# Tuning a minibinder against a RelE/StbE toxin

The target is a RelE/StbE family addiction module toxin from Verrucomicrobiota, or possibly one domain of it: MDFKVIWTPRGLESLRSALEYVAERNPDAAARLGTAILRGVGRLEQFPHLGHVFHKLGRDDVREMPVRPYRVFYRVIEPQRVVYVLTVWHGARQEPDFQGDDIQ

The starting design is an 84-residue minibinder: MDEEERELRERAEEPGMSPEQVLKGLFLPAKIQVKRRIRRARREYGEDSEELRRAIRRIRRRARRLARVALRILINVLEALAEQ

This is the structural model for those sequences.
Amino acid sequence: MDFKVIWTPRGLESLRSALEYVAERNPDAAARLGTAILRGVGRLEQFPHLGHVFHKLGRDDVREMPVRPYRVFYRVIEPQRVVYVLTVWHGARQEPDFQGDDIQ
Amino acid sequence: MDEEERELRERAEEPGMSPEQVLKGLFLPAKIQVKRRIRRARREYGEDSEELRRAIRRIRRRARRLARVALRILINVLEALAEQ
Repeated sequence: MDFKVIWTPRGLESLRSALEYVAERNPDAAARLGTAILRGVGRLEQFPHLGHVFHKLGRDDVREMPVRPYRVFYRVIEPQRVVYVLTVWHGARQEPDFQGDDIQ
Repeated sequence: MDEEERELRERAEEPGMSPEQVLKGLFLPAKIQVKRRIRRARREYGEDSEELRRAIRRIRRRARRLARVALRILINVLEALAEQ
């Protein structure tokens, strides 16, 4: 049985911001990035543990999947078989702060 | 069972998001932002100014670029699904 993939509001906004930023400079690169992100996230339906655990939080349910130069952070909720896409984050930035609604 | 788990369970009842629904979510905020940005430019530059016309062209060009990118992403994703 597959996991359900749900994008949080922060996840959607971060995807939009990333695509806008890249598209201003290179629309073809933005299309490739968006395609790679959506295809990679789509694989989480069957393989929710594909990305590696983001150990900095001290918990095992938040993972990251690289789509260079971005990192896709997501949370796996095993009992409900749900994956929440939390944020799309540029690798050169300071790591995201997951306090608040995105992790609760 | 605490309140945090109750909230997550309620969110889990939401339908999964298809690629089309994700891309729709990108378009809606962009349309609202275009209108808001044009209103702001009118306040800043005044009506019928050359600065306003340039700002509107820039705002609309950026929006068209994002829309074209989103369409290409959708096509690429749908083509990959059809080849399964």

The binder has three helices. Helix 1 rests near target Tyr84, and the following loop pairs its backbone with target Val5. Helix 2 covers target Trp7, Leu15, Arg16 and Leu38, while helix 3 runs along the target's helices from Arg16 to Leu38.

Every structure and outcome here comes from computation, not measurement. Each candidate mutates the working design, the best so far, and is compared with it.

## 1. Leu8Ile + Ala12Lys + Glu13Val + Leu66Arg

This combination is predicted to weaken binding, and no reliable pose emerges. Binder Leu66 originally rests against target Arg16, Leu19 and Glu20, so arginine there might crowd a greasy contact and repel Arg16. The helix 1 mutations could also be responsible.

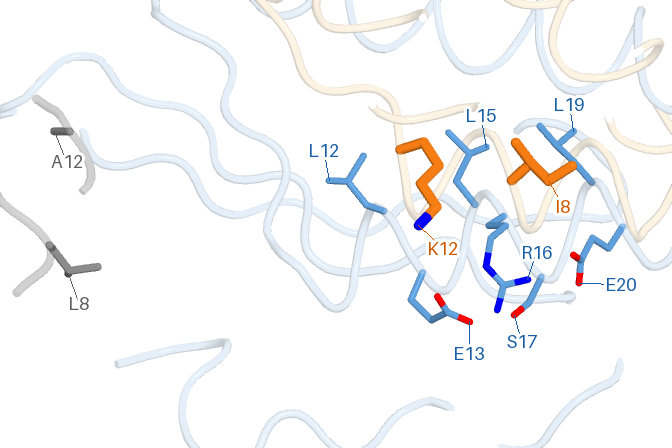
Ala12Lys and Leu8Ile overlaid on the earlier pose, with old side chains gray, new ones orange and target residues, including Leu12, Arg16 and Leu19, blue. These views use one predicted model apiece and draw its polar contacts as dashes; a bond that most other predictions lack is treated as absent in the text.

## 2. Gln33Ile

Predicted affinity increases. In helix 2, glutamine's hydrogen bond to target Arg16 gives way to isoleucine packing against the same residue. Arginine has a long hydrocarbon stem, and covering it may be worth more than an exposed hydrogen bond. Ile33 joins the working design.

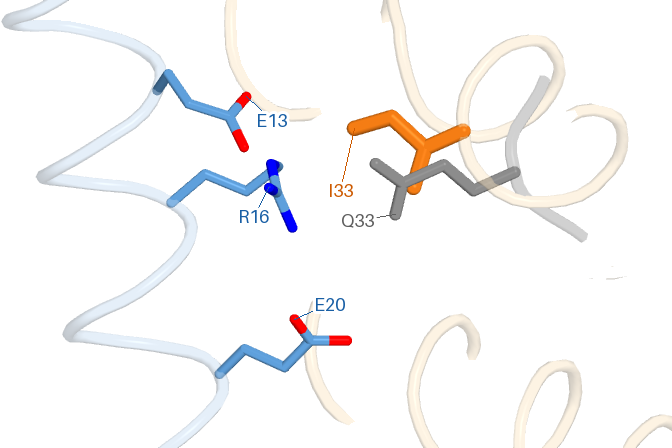
Gln33Ile with target Glu13, Arg16 and Glu20.

## 3. Arg37Lys + Arg72Glu

The pair is expected to hurt. Binder Lys37 preserves the salt bridge that Arg37 now makes with target Glu20. On helix 3, however, Glu72 replaces a salt bridge to target Asp28 with neighboring negative charges, making it the likelier culprit.

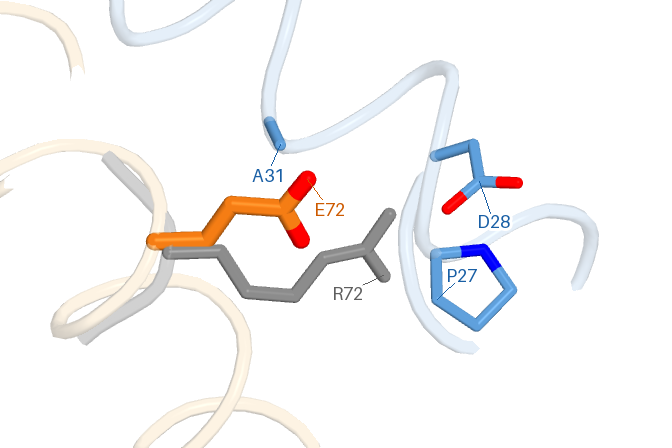
Arg72Glu with target Pro27, Asp28 and Ala31.

## 4. Val69Met + Asn76Ser

These helix 3 mutations are computed to be strongly unfavorable, and the binder cannot be placed with confidence. Val69 fits against target Pro27, Ala30 and Ala31, where methionine may be too long. Serine may also fall short of target Thr35, Asn76's hydrogen-bond partner.

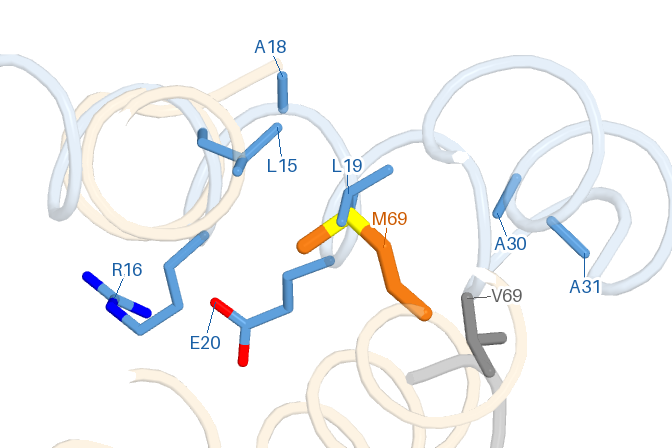
Val69Met overlaid on the earlier pose, with target Leu19, Ala30 and Ala31.

## 5. Ala12Val + Leu26Tyr

Predicted affinity decreases sharply, with no dependable pose. Binder Ala12 now only grazes the target, whereas Leu26 nestles against target Leu15 and Arg16. A bulky tyrosine may not fit there, though its effect is not isolated.

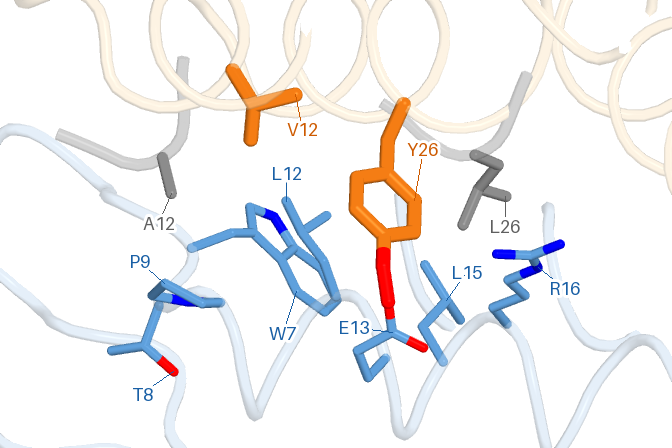
Leu26Tyr and Ala12Val with target Trp7, Leu12, Leu15 and Arg16.

## 6. Ala12Leu + Val22Ala + Arg65Glu + Asn76Thr

This set is expected to hurt badly, and its pose is uncertain. Ala22 offers less surface to target Trp7 and Leu38 than valine, Glu65 brings negative charge toward target Glu24, and Thr76 may disturb the hydrogen bond to target Thr35. Any of these could contribute.

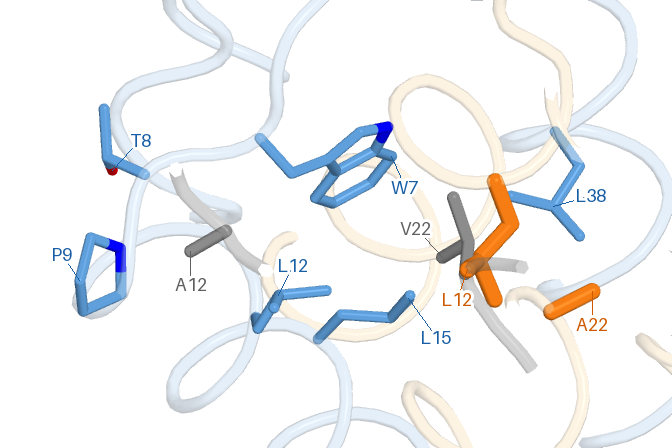
Ala12Leu and Val22Ala overlaid on the earlier pose, with target Trp7, Leu12 and Leu38.

## 7. Pro29Leu + Arg68Lys

Together these are predicted to strengthen binding greatly. Binder Pro29 has no lasting target contact, but leucine reaches target Leu12 and Glu13, extending the packed face of helix 2. Replacing proline may also steady that helix. Position 68 stays out of contact, so Leu29 is the more plausible cause, although it is not tested alone. Both mutations carry forward.

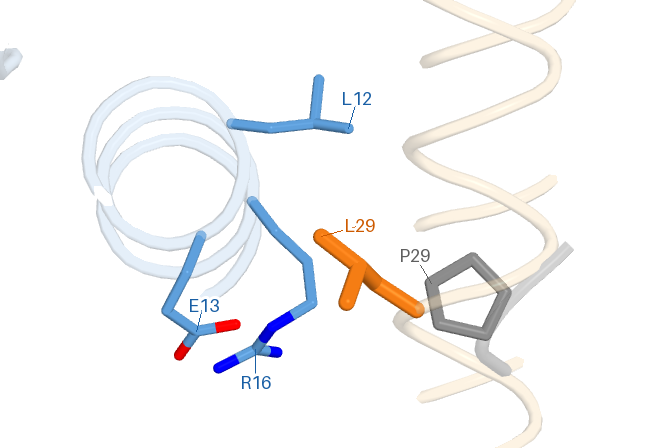
Pro29Leu with target Leu12, Glu13 and Arg16.

## 8. Glu14Arg + Gly25Leu

The pair is computed to be very unfavorable, and the binder changes pose. Loop residue Glu14 only brushes target Lys4 and Ile6, and neither new side chain finds a partner. Leucine might need room that glycine leaves free in helix 2, but the contacts cannot confirm this.

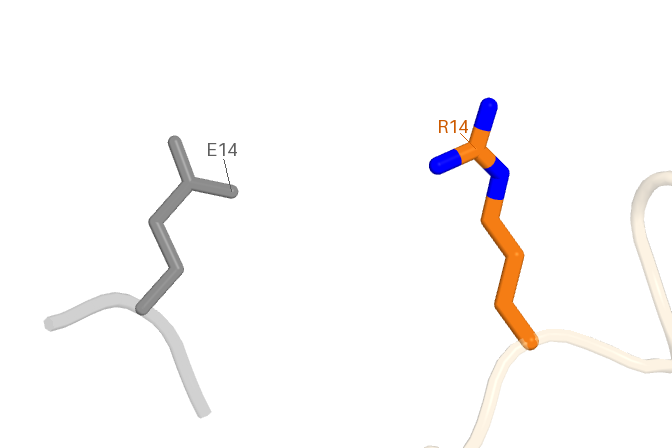
Glu14Arg, with the old binder overlaid on the new pose and no target residue close enough to draw.

## 9. Leu8Tyr

Predicted affinity decreases steeply. Binder Leu8 no longer holds a target contact in the working design, and tyrosine makes none either. The pose shifts, for reasons the contacts do not reveal.

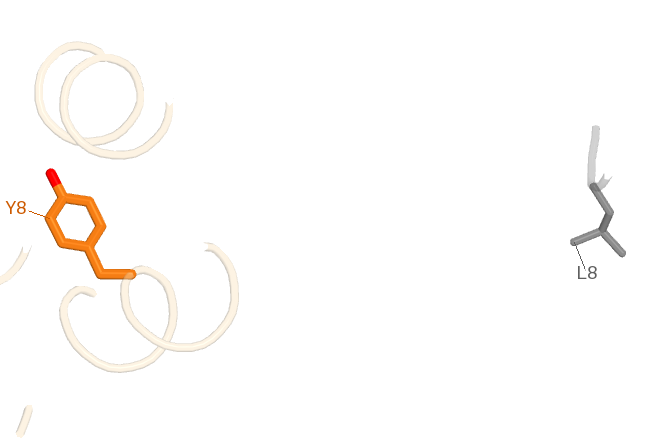
Leu8Tyr, with the old binder overlaid on the new pose and no target residue nearby.

## 10. Arg37Glu

This charge reversal is predicted to weaken binding substantially. Binder Arg37 sits near positive target Arg16 while forming a salt bridge with target Glu20. Glutamate might seem a good match for Arg16, but it engages neither residue. The bridge apparently matters more than relieving the repulsion.

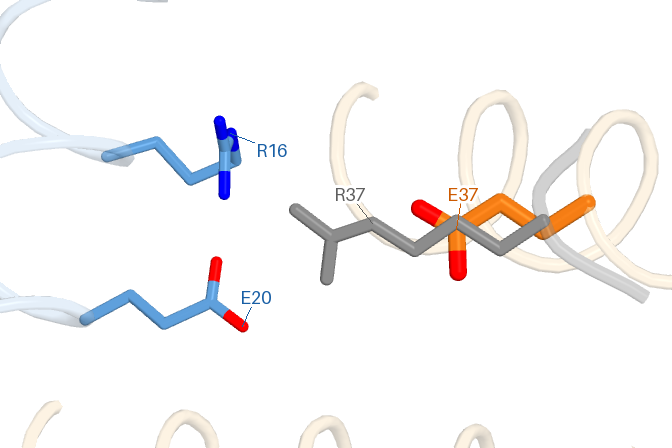
Arg37Glu with target Arg16 and Glu20.

## 11. Met17Gln

Predicted affinity is essentially unchanged. In the binder's loop, methionine pairs its backbone with target Val5 and lies against Ile6 and Trp7. The candidate adopts another pose in which glutamine has none of these contacts, so the tie is hard to explain. The working design keeps methionine.

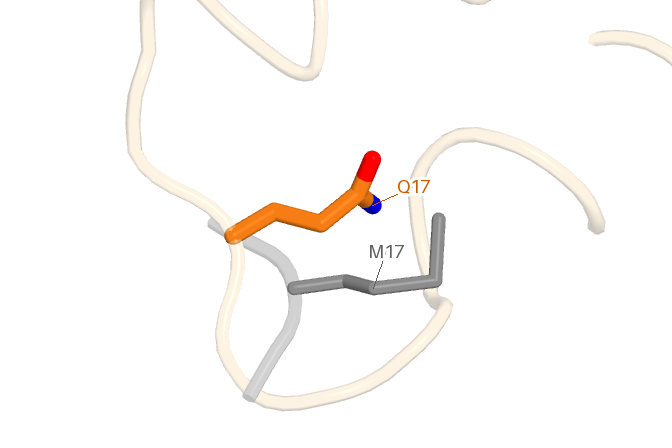
Met17Gln, with the old binder overlaid on the new pose and no target residue in range.

## 12. Glu13Arg

This mutation is expected to hurt. Neither side chain at this helix 1 position holds on to the target. Binder Met17 loses its packing against target Ile6, hinting at an indirect effect on the loop.

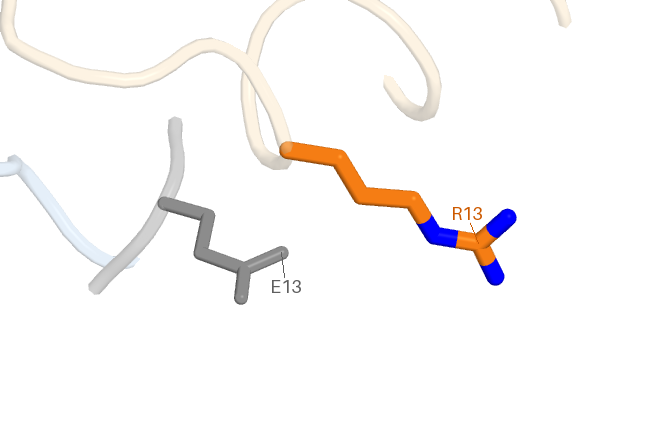
Glu13Arg, with the old binder overlaid on the new pose and no target residue nearby.

## 13. Arg62Phe + Leu66Ile

These changes are computed to be unfavorable. Helix 3 loses Arg62's salt bridge to target Glu24 and Leu66's packing on target Leu19, and the pose moves. Phenylalanine cannot complement a negative charge, and isoleucine branches closer to the backbone than leucine, so either could be the cause.

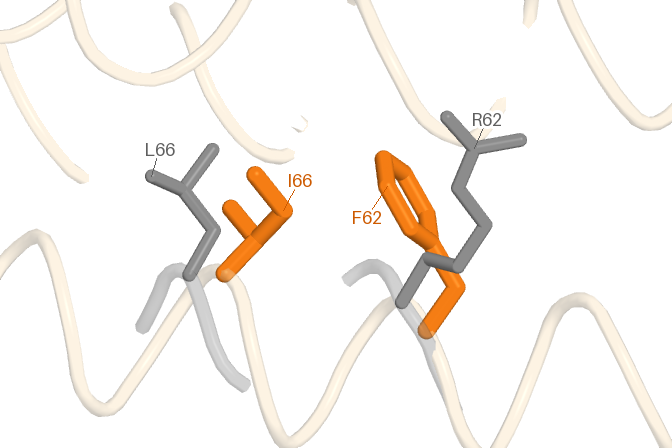
Leu66Ile and Arg62Phe, with the old binder overlaid on the new pose and no target residue in range.

## 14. Glu4Asp + Glu7Asp + Ala12Pro + Arg37His

A large decrease in predicted affinity follows, along with an altered pose. The binder's salt bridge from position 37 to target Glu20 disappears. The other three positions have little target contact, but aspartate and especially proline are poor helix formers and may unsettle helix 1.

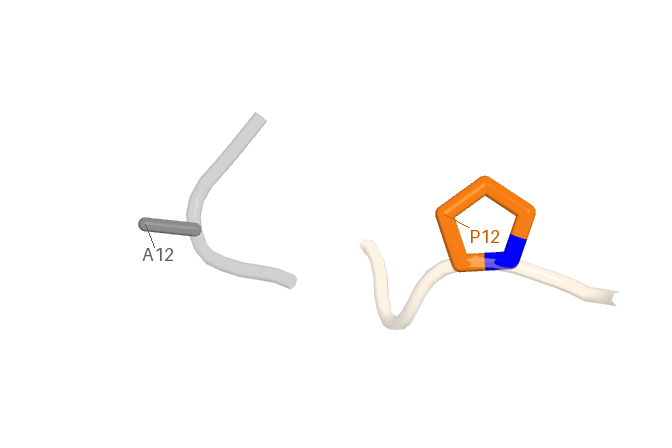
Ala12Pro, with the old binder overlaid on the new pose and no target residue nearby.

## 15. Ala12Glu

This substitution is predicted to weaken binding. Binder Ala12 just skims target Tyr84, while glutamate packs against target Pro9. An added contact is no guarantee of a gain, and the cause of the decline is unclear.

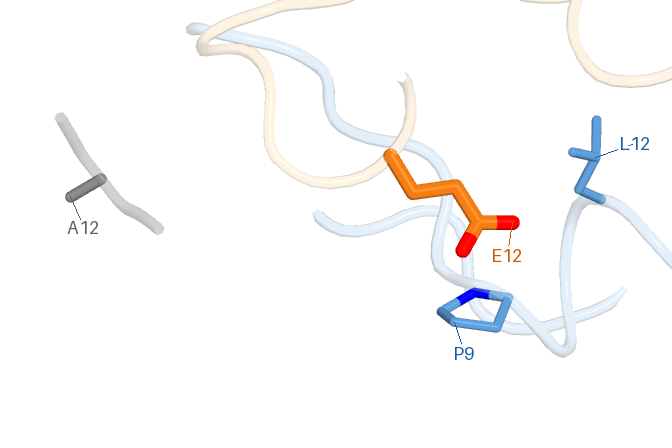
Ala12Glu with target Pro9 and Leu12.

## 16. Glu4Gln + Ala12Asp + Val22Met + Val69Ala

The combination is expected to hurt considerably. The binder shifts, with position 22 leaving target Trp7 and Leu38, and position 69 leaving target Pro27, Ala30 and Ala31. Lengthening one valine and trimming the other may spoil both fits, though the helix 1 mutations cannot be ruled out.

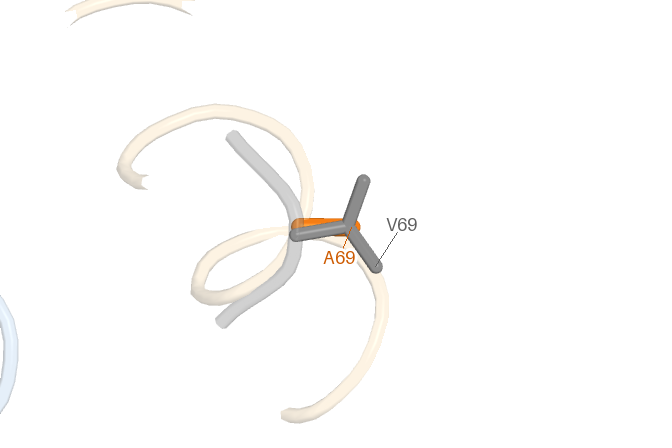
Val69Ala, with the old binder overlaid on the new pose and no target residue in range.

## 17. Arg11Ile + Met17Gln + Leu26Ile + Arg54Glu

This set is expected to help. Binder Gln17 keeps the pairing with target Val5 and the packing on Ile6, and swaps packing on Trp7 for a hydrogen bond to its backbone. Ile26 retains target Leu15 and Arg16 while adding Leu12. Positions 11 and 54 make no persistent contact. This comparison cannot divide the credit, and all four enter the working design.

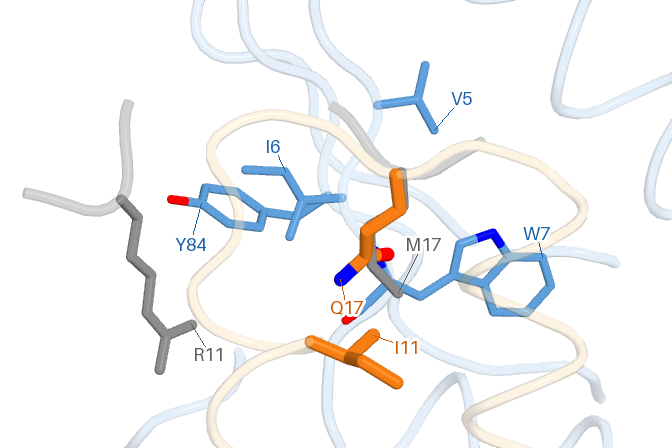
Met17Gln and Arg11Ile with target Val5, Ile6, Trp7 and Tyr84.

## 18. Pro15Ile + Ile26Phe + Val69Ile + Ile73Asn

Predicted affinity decreases markedly, and all four binder positions are out of contact in a changed pose. Ile73 normally covers target Leu19, Ala31 and Gly34, a nonpolar patch ill suited to asparagine. Phe26 and Ile69 may also be too large for their sites.

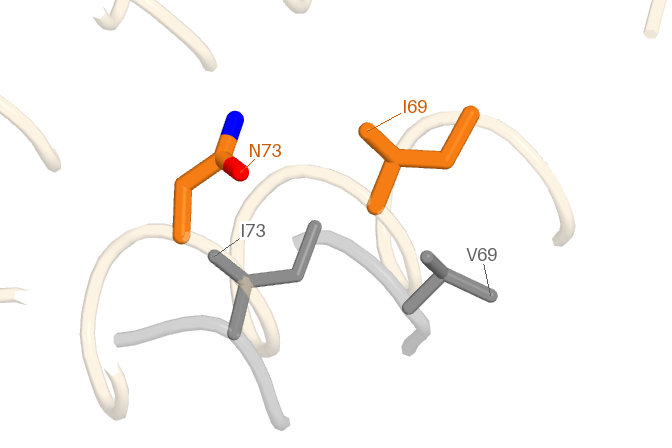
Ile73Asn and Val69Ile, with the old binder overlaid on the new pose and no target residue nearby.

## 19. Gln17Met

The reversion is computed to be strongly unfavorable. Methionine still pairs with target Val5 and packs on Trp7, but the Ile6 contact and the hydrogen bond to Trp7's backbone are gone. Glutamine therefore matters here, although it made little difference in candidate 11. Its value seems to depend on the mutations that accompanied it.

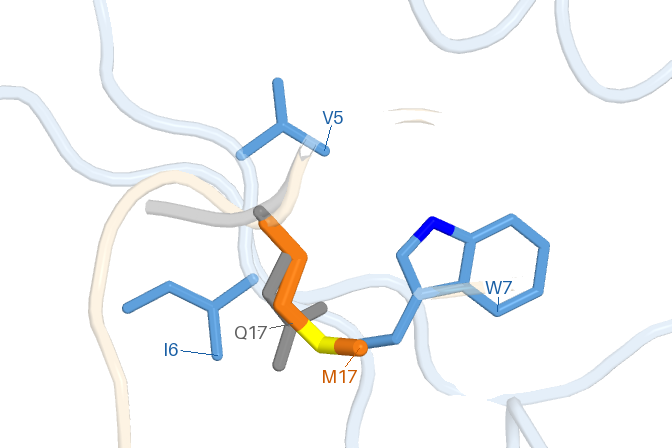
Gln17Met with target Val5, Ile6 and Trp7.

## What this target wants

The best design overall is candidate 17: MDEEERELREIAEEPGQSPEQVLKGIFLLAKIIVKRRIRRARREYGEDSEELREAIRRIRRRARRLAKVALRILINVLEALAEQ

It carries Arg11Ile + Met17Gln + Leu26Ile + Pro29Leu + Gln33Ile + Arg54Glu + Arg68Lys. Its interface is modelled with confidence, and its predicted affinity is far above that of the starting design.

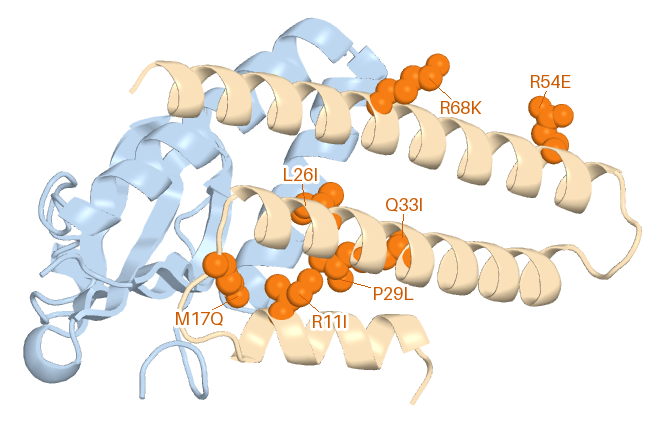
The final complex, with the target pale blue, the binder pale orange and side chains that differ from the start as orange spheres.

The predictions favor an aliphatic stripe on binder helix 2. Val22 and Leu23 cover target Leu38, with Val22 also on Trp7, while Ile26, Leu29 and Ile33 cover target Leu12, Leu15 and Arg16 between them. On helix 3, binder Leu66, Val69, Ile73 and Val77 supply similar packing from target Leu19 to Leu38.

Polar partners border this core. The models favor positive charge facing target Glu20 and Glu24, provided by binder Arg37, Arg61, Arg62 and Arg65. Binder Asn76 hydrogen-bonds to target Thr35, and in the final background glutamine is preferred at position 17, against the target's Val5 to Trp7 strand.

The predictions argue against glutamate at binder position 37. They also discourage aromatics at 26, resized side chains at 22 and 69, polar residues at 66 and 73, and acids at 65 and 72, though these appear only in combinations. Even without a steady target contact, helix 1 positions 8, 12 and 13 are not predicted to be free to change.